Engineer: How does a small helical binder grip a patch of exposed hydrophobic side chains ringed by charges, most of them negative? That is the problem posed by this GAF domain-containing protein from Prevotellaceae.

Target: MDHKTKIEKYKEMIKLVESFTANGGDKVSVMANVTAVMKMTFPETFFWVGFYVVKDNVLLVGPFQGTPACMMIKYGMGVCGTAWERRETLIVPDVELFDGHIACSSLSRSEIVVPVMLDGEVVAEIDIDSTDVASFDETDRTYLEEVAAMVAPYFGQDS

Starting binder: NELRERFREIAAEYLAKLREASRESGRPMSDAELKEAIVRAFGVPMRQRGMNDAEELADYVLAN

Modelled complex:
């Protein structure tokens, strides 16, 4: 897929995510539709795409598309736990080079984890695995951080 | 060592993909931007293995 096509697909994806997040609703339903749109947009690259949600000092798997996943991830553990600890997006070009990688699927080769930030804290994460090495770069970071920002307000509605 | 060779191989592949994307965009990435992207992607896994030289890794692959 050339770079222009990738950007146009991301822009179309963003418009759909905006439509799901514009008028409120339940955060689980919103997350579910967002993962569906992401998987539909990049069905080959996004082998596994889902949310992990911070609850009781662990990351719990939320809505996702793909094969079964680890249900719970501890702070600082794996790519997701490290992104939580560091409060920043992690692009992992080869999961075999990441010490402590949690291999929920042996087919995963590269990964991007994007924190969903609310008031300076990680409340959830977008987690995407590819079966190819080096599948994610700064273009993916840019648009996926936009998705994370659109979803973040739904975590302020938990009271 | 074998681990450093693996980092170099994957970083070179990553750089090649960044350069391809950069050529296809309307705003190509500078060498500084390419270096920053490599350091962001490899900094954490290198530090986990006691290696604090992600900038040297980036400089190496940019020079080759």
């Amino acid at each position: 897929m050339d770079h222009k096509t990738k950007i146009e697909k991301y822009k179309e994806m963003i418009k759909l995510v905006e439509s799901f997040t514009a008028n409120g609703g339940d955060k689980v339903s919103v997350m579910a539709n967002v993962t569906a749109v992401m998987k539909m947009t990049f069905p080959e690259t996004f082998f596994w795409v889902g949310f992990y949600v911070v609850k009781d000092n662990v990351l719990l798997v939320g809505p996702f598309q793909g094969t079964p996943a680890c249900m719970m991830i501890k702070y600082g553990m794996g790519v997701c736990g490290t992104a939580w600890e560091r409060r920043e997006t992690l692009i992992v070009p080869d999961v075999e080079l990441f010490d402590g990688h949690i291999a929920c699927s042996s087919l995963s080769r590269s990964e991007i984890v994007v924190p969903v930030m609310l008031d300076g804290e990680v409340v959830a994460e977008i987690d995407i695995d590819s079966t190819d090495v080096a599948s994610f770069d700064e273009t993916d970071r840019t648009y996926l951080e936009e998705v994370a920002a659109m979803v973040a307000p739904y975590f302020g509605q938990d009271s | 060592n074998e681990l450093r060779e693996r980092f170099r191989e994957i970083a070179a592949e990553y750089l090649a993909k960044l350069r391809e994307a950069s050529r296809e965009s309307g705003r190509p990435m500078s060498d500084a931007e390419l270096k920053e992207a490599i350091v962001r992607a490899f900094g954490v896994p290198m530090r986990q293995r006691g290696m604090n030289d992600a900038e040297e890794l980036a400089d190496y692959v940019l020079a080759n």

Analyst: The structures and binding effects are computed, not measured, and may be mistaken. The binder's first two helices cover the target's Pro93, Leu97, Phe98 and Val133. Each mutant is compared with the baseline, the best design so far.

Engineer: What do R6Y, E24D and A37Q do to the binder?

Analyst: Arg6 forms a salt bridge with target Asp94 and touches Leu97, Glu24 meets target Asp2 and His3, and Ala37 grazes target Glu138. The mutant comes out behind in the prediction. It has no reliable placement, so blaming the salt bridge is only a guess.

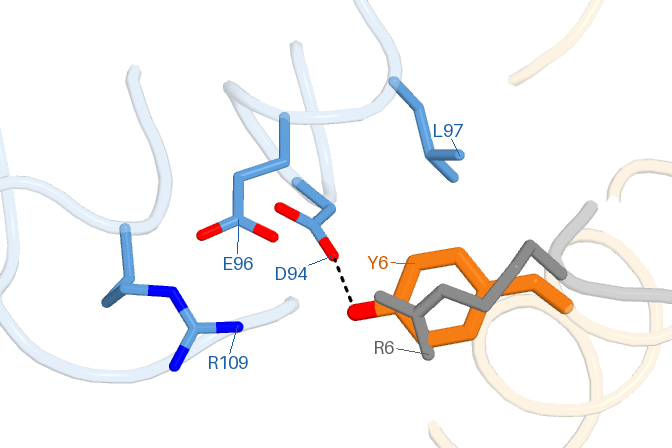
R6Y near target Asp94 and Leu97, with the old side chain gray, the new one orange and target residues blue. The close-ups each come from a single predicted structure, whose polar contacts are dashed; the text goes by what most predictions agree on, which may be fewer bonds.

Engineer: What about E13Y, Q48F and R49H?

Analyst: Glu13 rests against target Val133, while Gln48 and Arg49 hydrogen-bond to the target backbone at Asp99 and Leu97, respectively. The modelled interaction gets weaker. The new geometry is uncertain, though a phenylalanine side chain cannot supply glutamine's hydrogen bond.

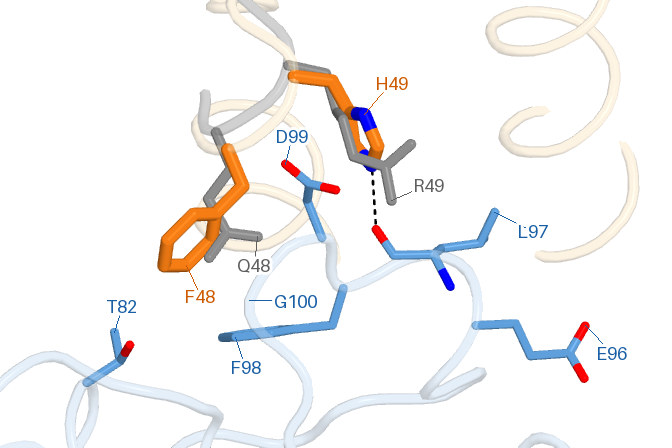
Q48F and R49H beside target Leu97, Phe98 and Asp99.

Engineer: And E13V alone, replacing that same glutamate against target Val133?

Analyst: It is predicted to bind far more tightly and becomes the baseline. Valine only brushes target Val133 and Ala134, so the gain probably reflects removing a negative charge near an acidic surface. Tyrosine also removes it, but its bulk or its companion substitutions may hide any benefit.

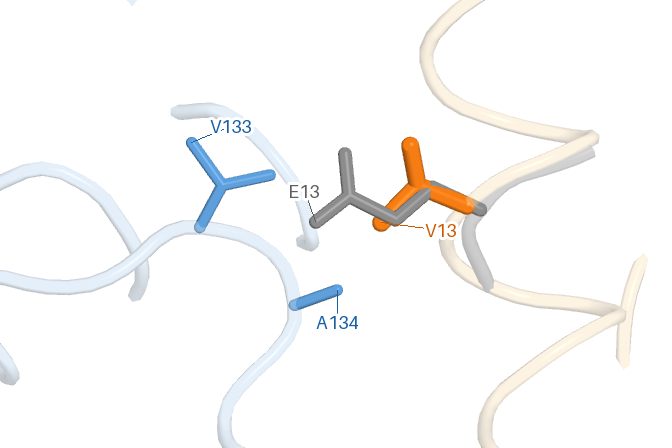
E13V beside target Val133 and Ala134.

Engineer: How do L3D and R47N fare?

Analyst: Leu3 lightly touches target Leu97, and Arg47 sits near another positive charge, target Arg86. The pair is computed to be unfavorable. Neither new residue keeps a steady contact, and binder Arg49 trades its hydrogen bond to target Leu97 for a salt bridge with Asp99. Adding an acid may cost more than relieving the repulsion saves.

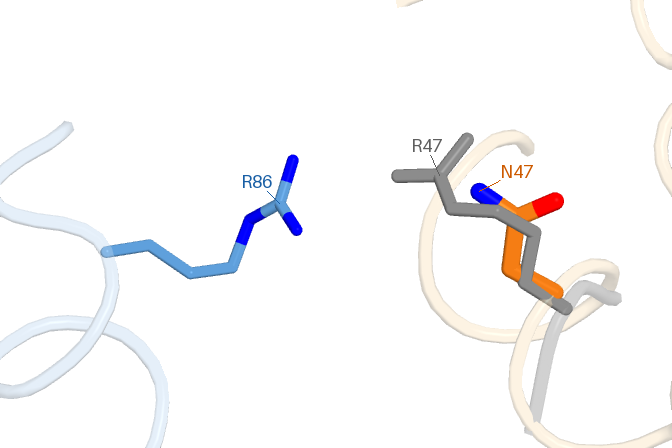
R47N near target Arg86.

Engineer: What happens with I10M, S30T and G43A?

Analyst: Ile10, on the first helix, lies against target Pro93, Asp94 and Leu97. The binder's Ser30, in a loop, and Gly43, on the second helix, make no lasting contact. This mutant comes out ahead in the prediction, and all three substitutions are kept. Met10 holds the same partners and also reaches target Val133, although binder Arg6 loses the baseline's salt bridge to target Glu96. The longer, flexible chain may span the patch better, but its contribution isn't isolated.

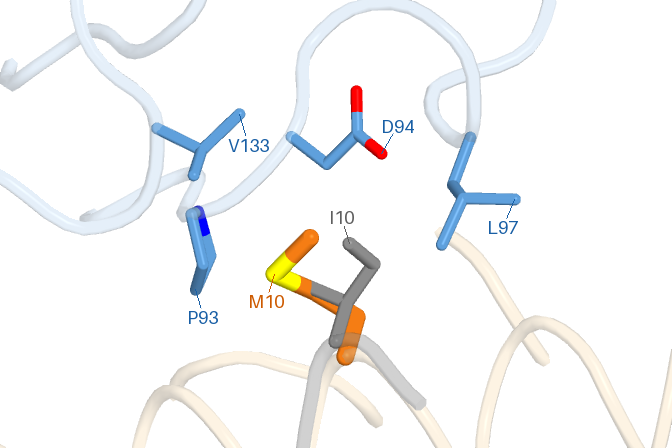
I10M among target Pro93, Asp94, Leu97 and Val133.

Engineer: And M10I with K17Q and Q48L?

Analyst: Met10 spans that patch, Lys17 touches target Ala134, and Gln48 lies against target Phe98 and Asp99. The combination is predicted to be deleterious. Gln17 keeps its contact, but Ile10 loses target Val133, and Leu48 loses target Asp99, hydrogen bond included. Those losses may outweigh new bonds from binder Arg6 and Arg49 to target Glu96.

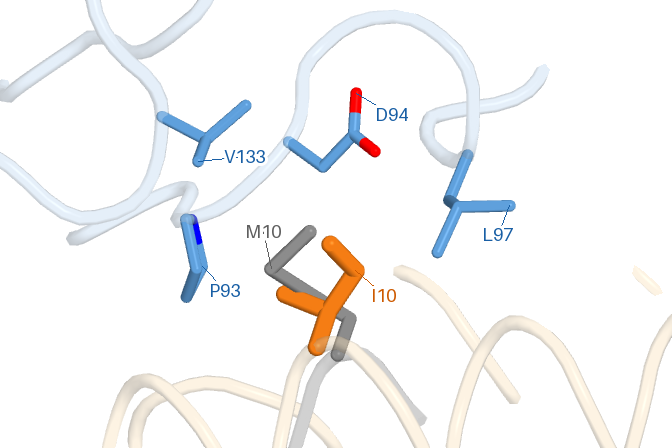
M10I with target Pro93, Asp94, Leu97 and Val133.

Engineer: What does L15G do?

Analyst: Leu15 is on the first helix and has no persistent target contact. The substitution is predicted to be neutral and isn't kept. Glycine has no partner either. Binder Tyr14 gains a hydrogen bond to target Phe136, while Glu24 stops packing against target His3. Position 15 seems to contribute little to the interface.

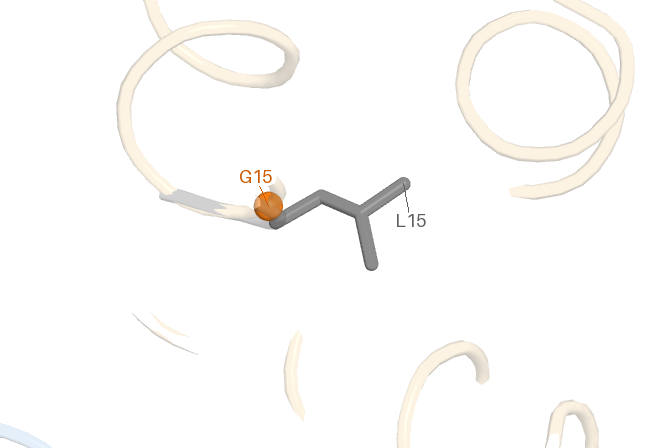
L15G, with no target residue close enough to draw.

Engineer: How about Y14H and A41I?

Analyst: Tyr14 covers target Ile91, Pro93 and Asp137, and Ala41 meets the same proline from the second helix. The modelled interaction gets much weaker. Ile41 takes over the tyrosine's partners, leaving His14 against target Ala134. Among other shifts, binder Val44 leaves target Phe98 and Gln48 loses its bond to target Asp99. Extra bulk at 41 may displace the second helix, though losing tyrosine could matter as much.

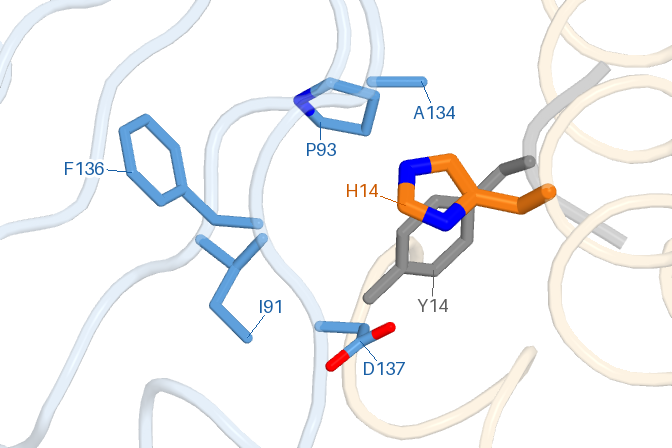
Y14H near target Ile91, Pro93, Ala134 and Asp137.

Engineer: And A41V with V44S?

Analyst: Ala41 sits on target Pro93, while Val44 contacts target Arg86 and Phe98. The mutant falls far behind in the prediction, with no dependable bound arrangement. Crowding the proline and losing nonpolar cover over the phenylalanine are both plausible causes.

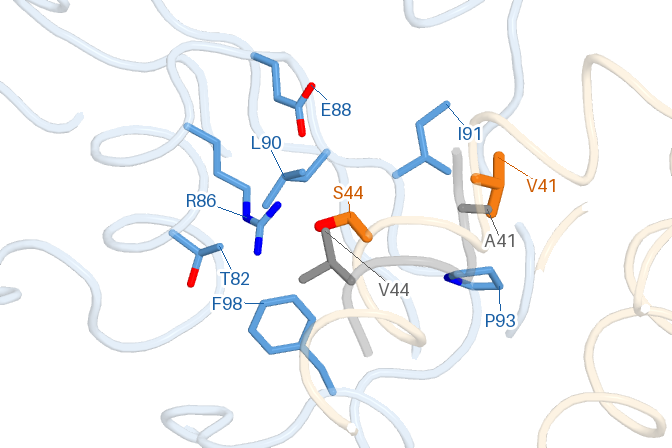
V44S and A41V near target Arg86, Pro93 and Phe98.

Engineer: What follows from V13P and A21R?

Analyst: Val13 skims target Ala134, and Ala21 rests on target His3. Together the substitutions are computed to be strongly unfavorable. There are no trustworthy contacts to explain this, but proline tends to disrupt a helix, and arginine may be too large at 21.

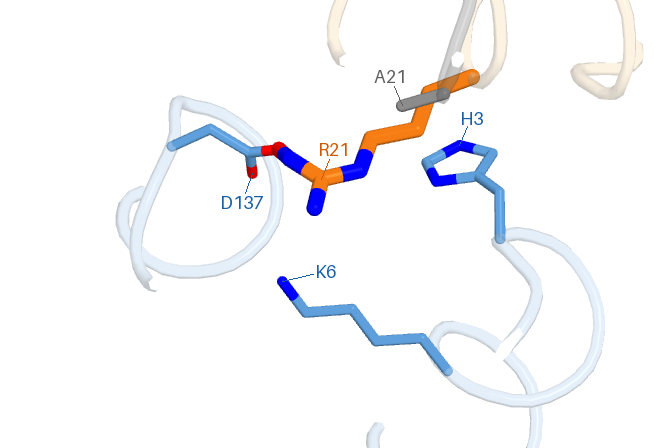
A21R near target His3, Lys6 and Asp137.

Engineer: What about F7Y, K17Q and R49H?

Analyst: Phe7, Lys17 and Arg49 touch target Leu97, Ala134 and Asp99, respectively. This mutant is predicted to bind much more weakly. Its placement is unresolved, but removing two positive charges could reduce attraction to the acidic site, and a hydroxyl may suit the leucine contact poorly.

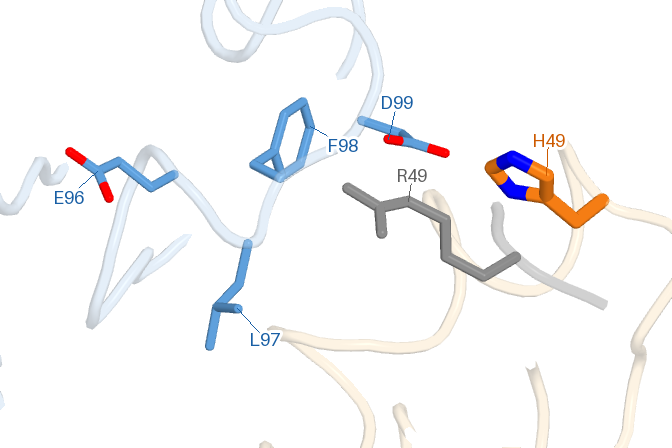
R49H beside target Glu96, Leu97, Phe98 and Asp99.

Engineer: And M10L with Y14W?

Analyst: Met10 and Tyr14 both press against target Pro93, in the middle of the site. The pair is predicted to be highly deleterious, and no convincing complex emerges. A branched chain and a larger ring may fit poorly around the proline, although either alone could be responsible.

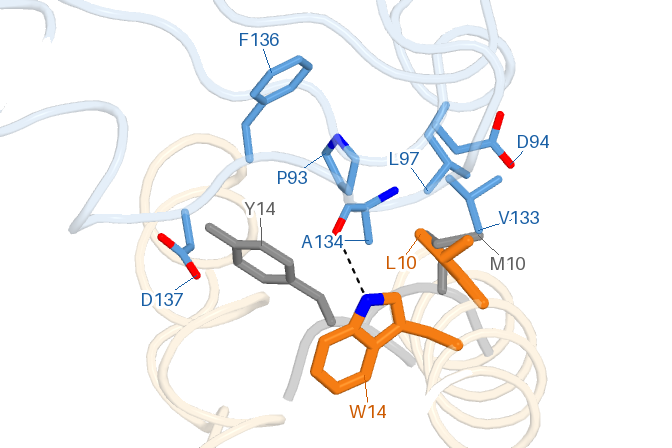
M10L and Y14W around target Pro93, Leu97, Val133 and Asp137.

Engineer: How do G26D and R47A compare?

Analyst: Gly26 is in a binder loop with no steady contact, and Arg47 still sits near target Arg86. The modelled interaction gets stronger, making this the baseline. Asp26 grazes target Lys4, and Ala47 has no regular partner. Binder Arg6 regains its salt bridge to target Glu96, and Tyr14 bonds to the backbone of target Phe136. Better charge matching is a likely reason. R47N removes the same repulsion, however, so L3D may mask the benefit there, or G26D may supply it here.

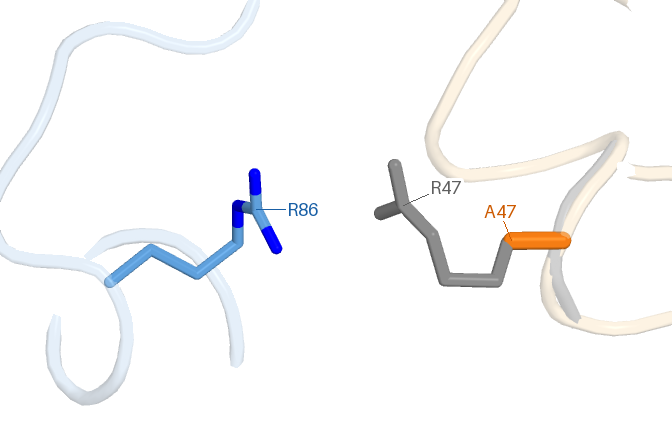
R47A near target Arg86.

Engineer: What do Y14V and Q48K change?

Analyst: Tyr14 touches target Pro93 and Asp137, and both it and binder Gln48 hydrogen-bond to the target backbone. The mutant is predicted to bind more weakly. Val14 reaches only the proline, while Lys48 stays against target Phe98 and Asp99 without the hydrogen bond. Losing both anchors probably hurts, despite new contacts from binder Val44 and Arg49.

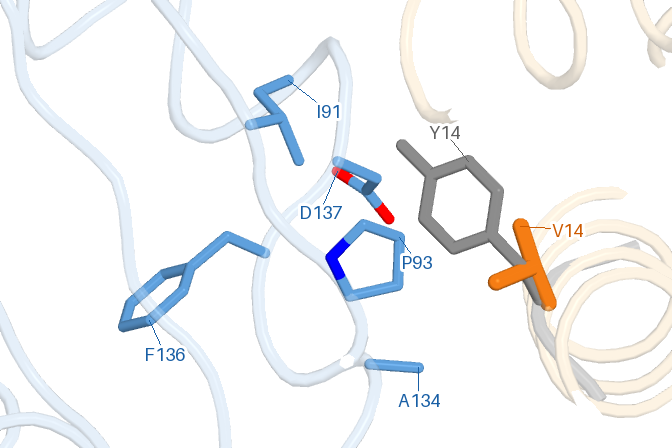
Y14V near target Pro93, Phe136 and Asp137.

Engineer: And L15G on this baseline?

Analyst: Leu15 still has no steady partner, and the modelled interaction is essentially unchanged, so leucine stays. Glycine adds no contact, though binder Glu24 moves away from the like charge of target Asp2. Again, the position appears peripheral.

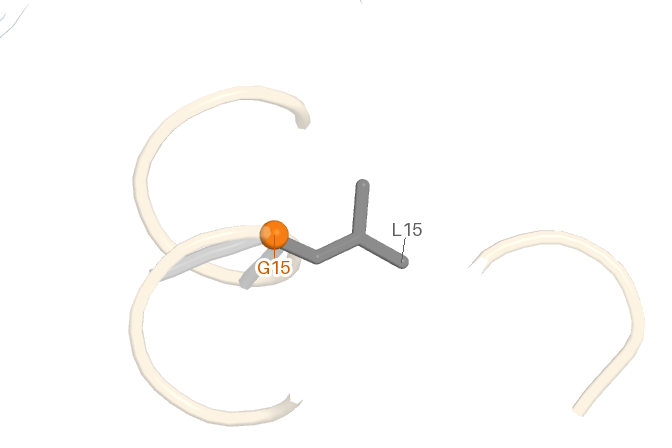
L15G on the binder, with no target residue within drawing range.

Engineer: What about L18M, A21F and A58V?

Analyst: Leu18 touches target Asp137, Ala21 meets target His3, and Ala58, on the binder's third helix, lacks a stable contact. The mutant comes out far behind in the prediction. Met18 loses its partner, Phe21 spreads across target His3, Lys6 and Asp137, and Val58 stays unengaged. As with arginine, bulk at 21 may disturb the fit, but neither appears alone.

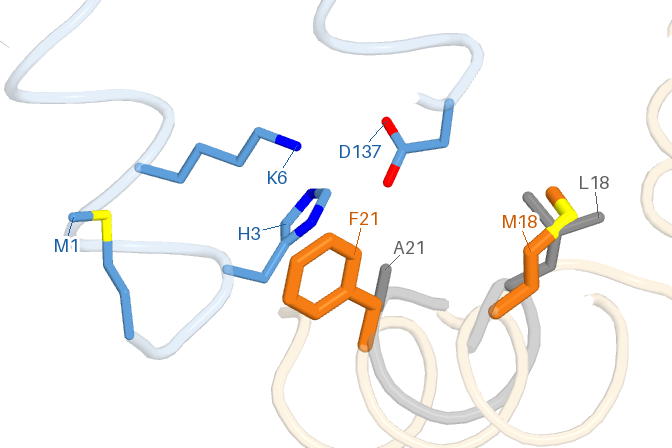
A21F and L18M near target His3, Lys6 and Asp137.

Engineer: Which design is best overall?

Analyst: The one carrying I10M, E13V, G26D, S30T, G43A and R47A, which is predicted to bind far more tightly than the start, with a confidently modelled interface.

Final binder: NELRERFREMAAVYLAKLREASRESDRPMTDAELKEAIVRAFAVPMAQRGMNDAEELADYVLAN

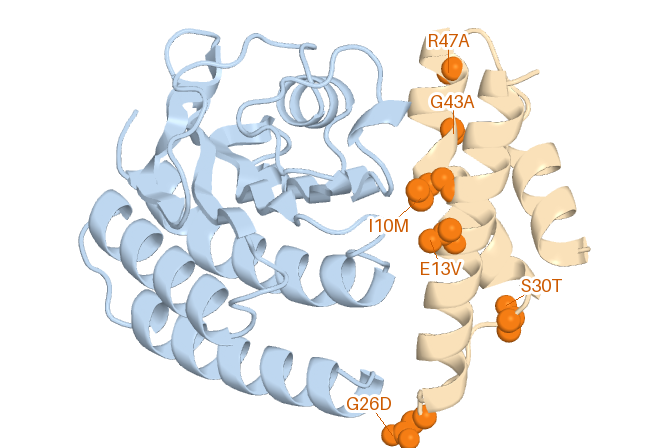
The final complex, with the target pale blue, the binder pale orange and side chains that differ from the start as orange spheres.

Engineer: So what does this target want from a binder?

Analyst: The predictions favor closely fitted hydrophobic cover over target Pro93, Leu97 and Phe98, supplied by binder Phe7, Met10, Tyr14, Ala41, Phe42, Val44 and Pro45. Around it, they favor hydrogen-bond donors that reach the target backbone, namely binder Tyr14, Lys17, Gln48 and Arg49. Binder Arg6 and Arg40 add salt bridges to target Glu96 and Glu138.

The clearest single preference is valine over glutamate at binder position 13. The other lessons come from combined substitutions and are less certain: keep binder positions 21 and 41 small, preserve the hydrogen bonds at 14 and 48, and avoid proline within the first helix or a positive charge facing target Arg86.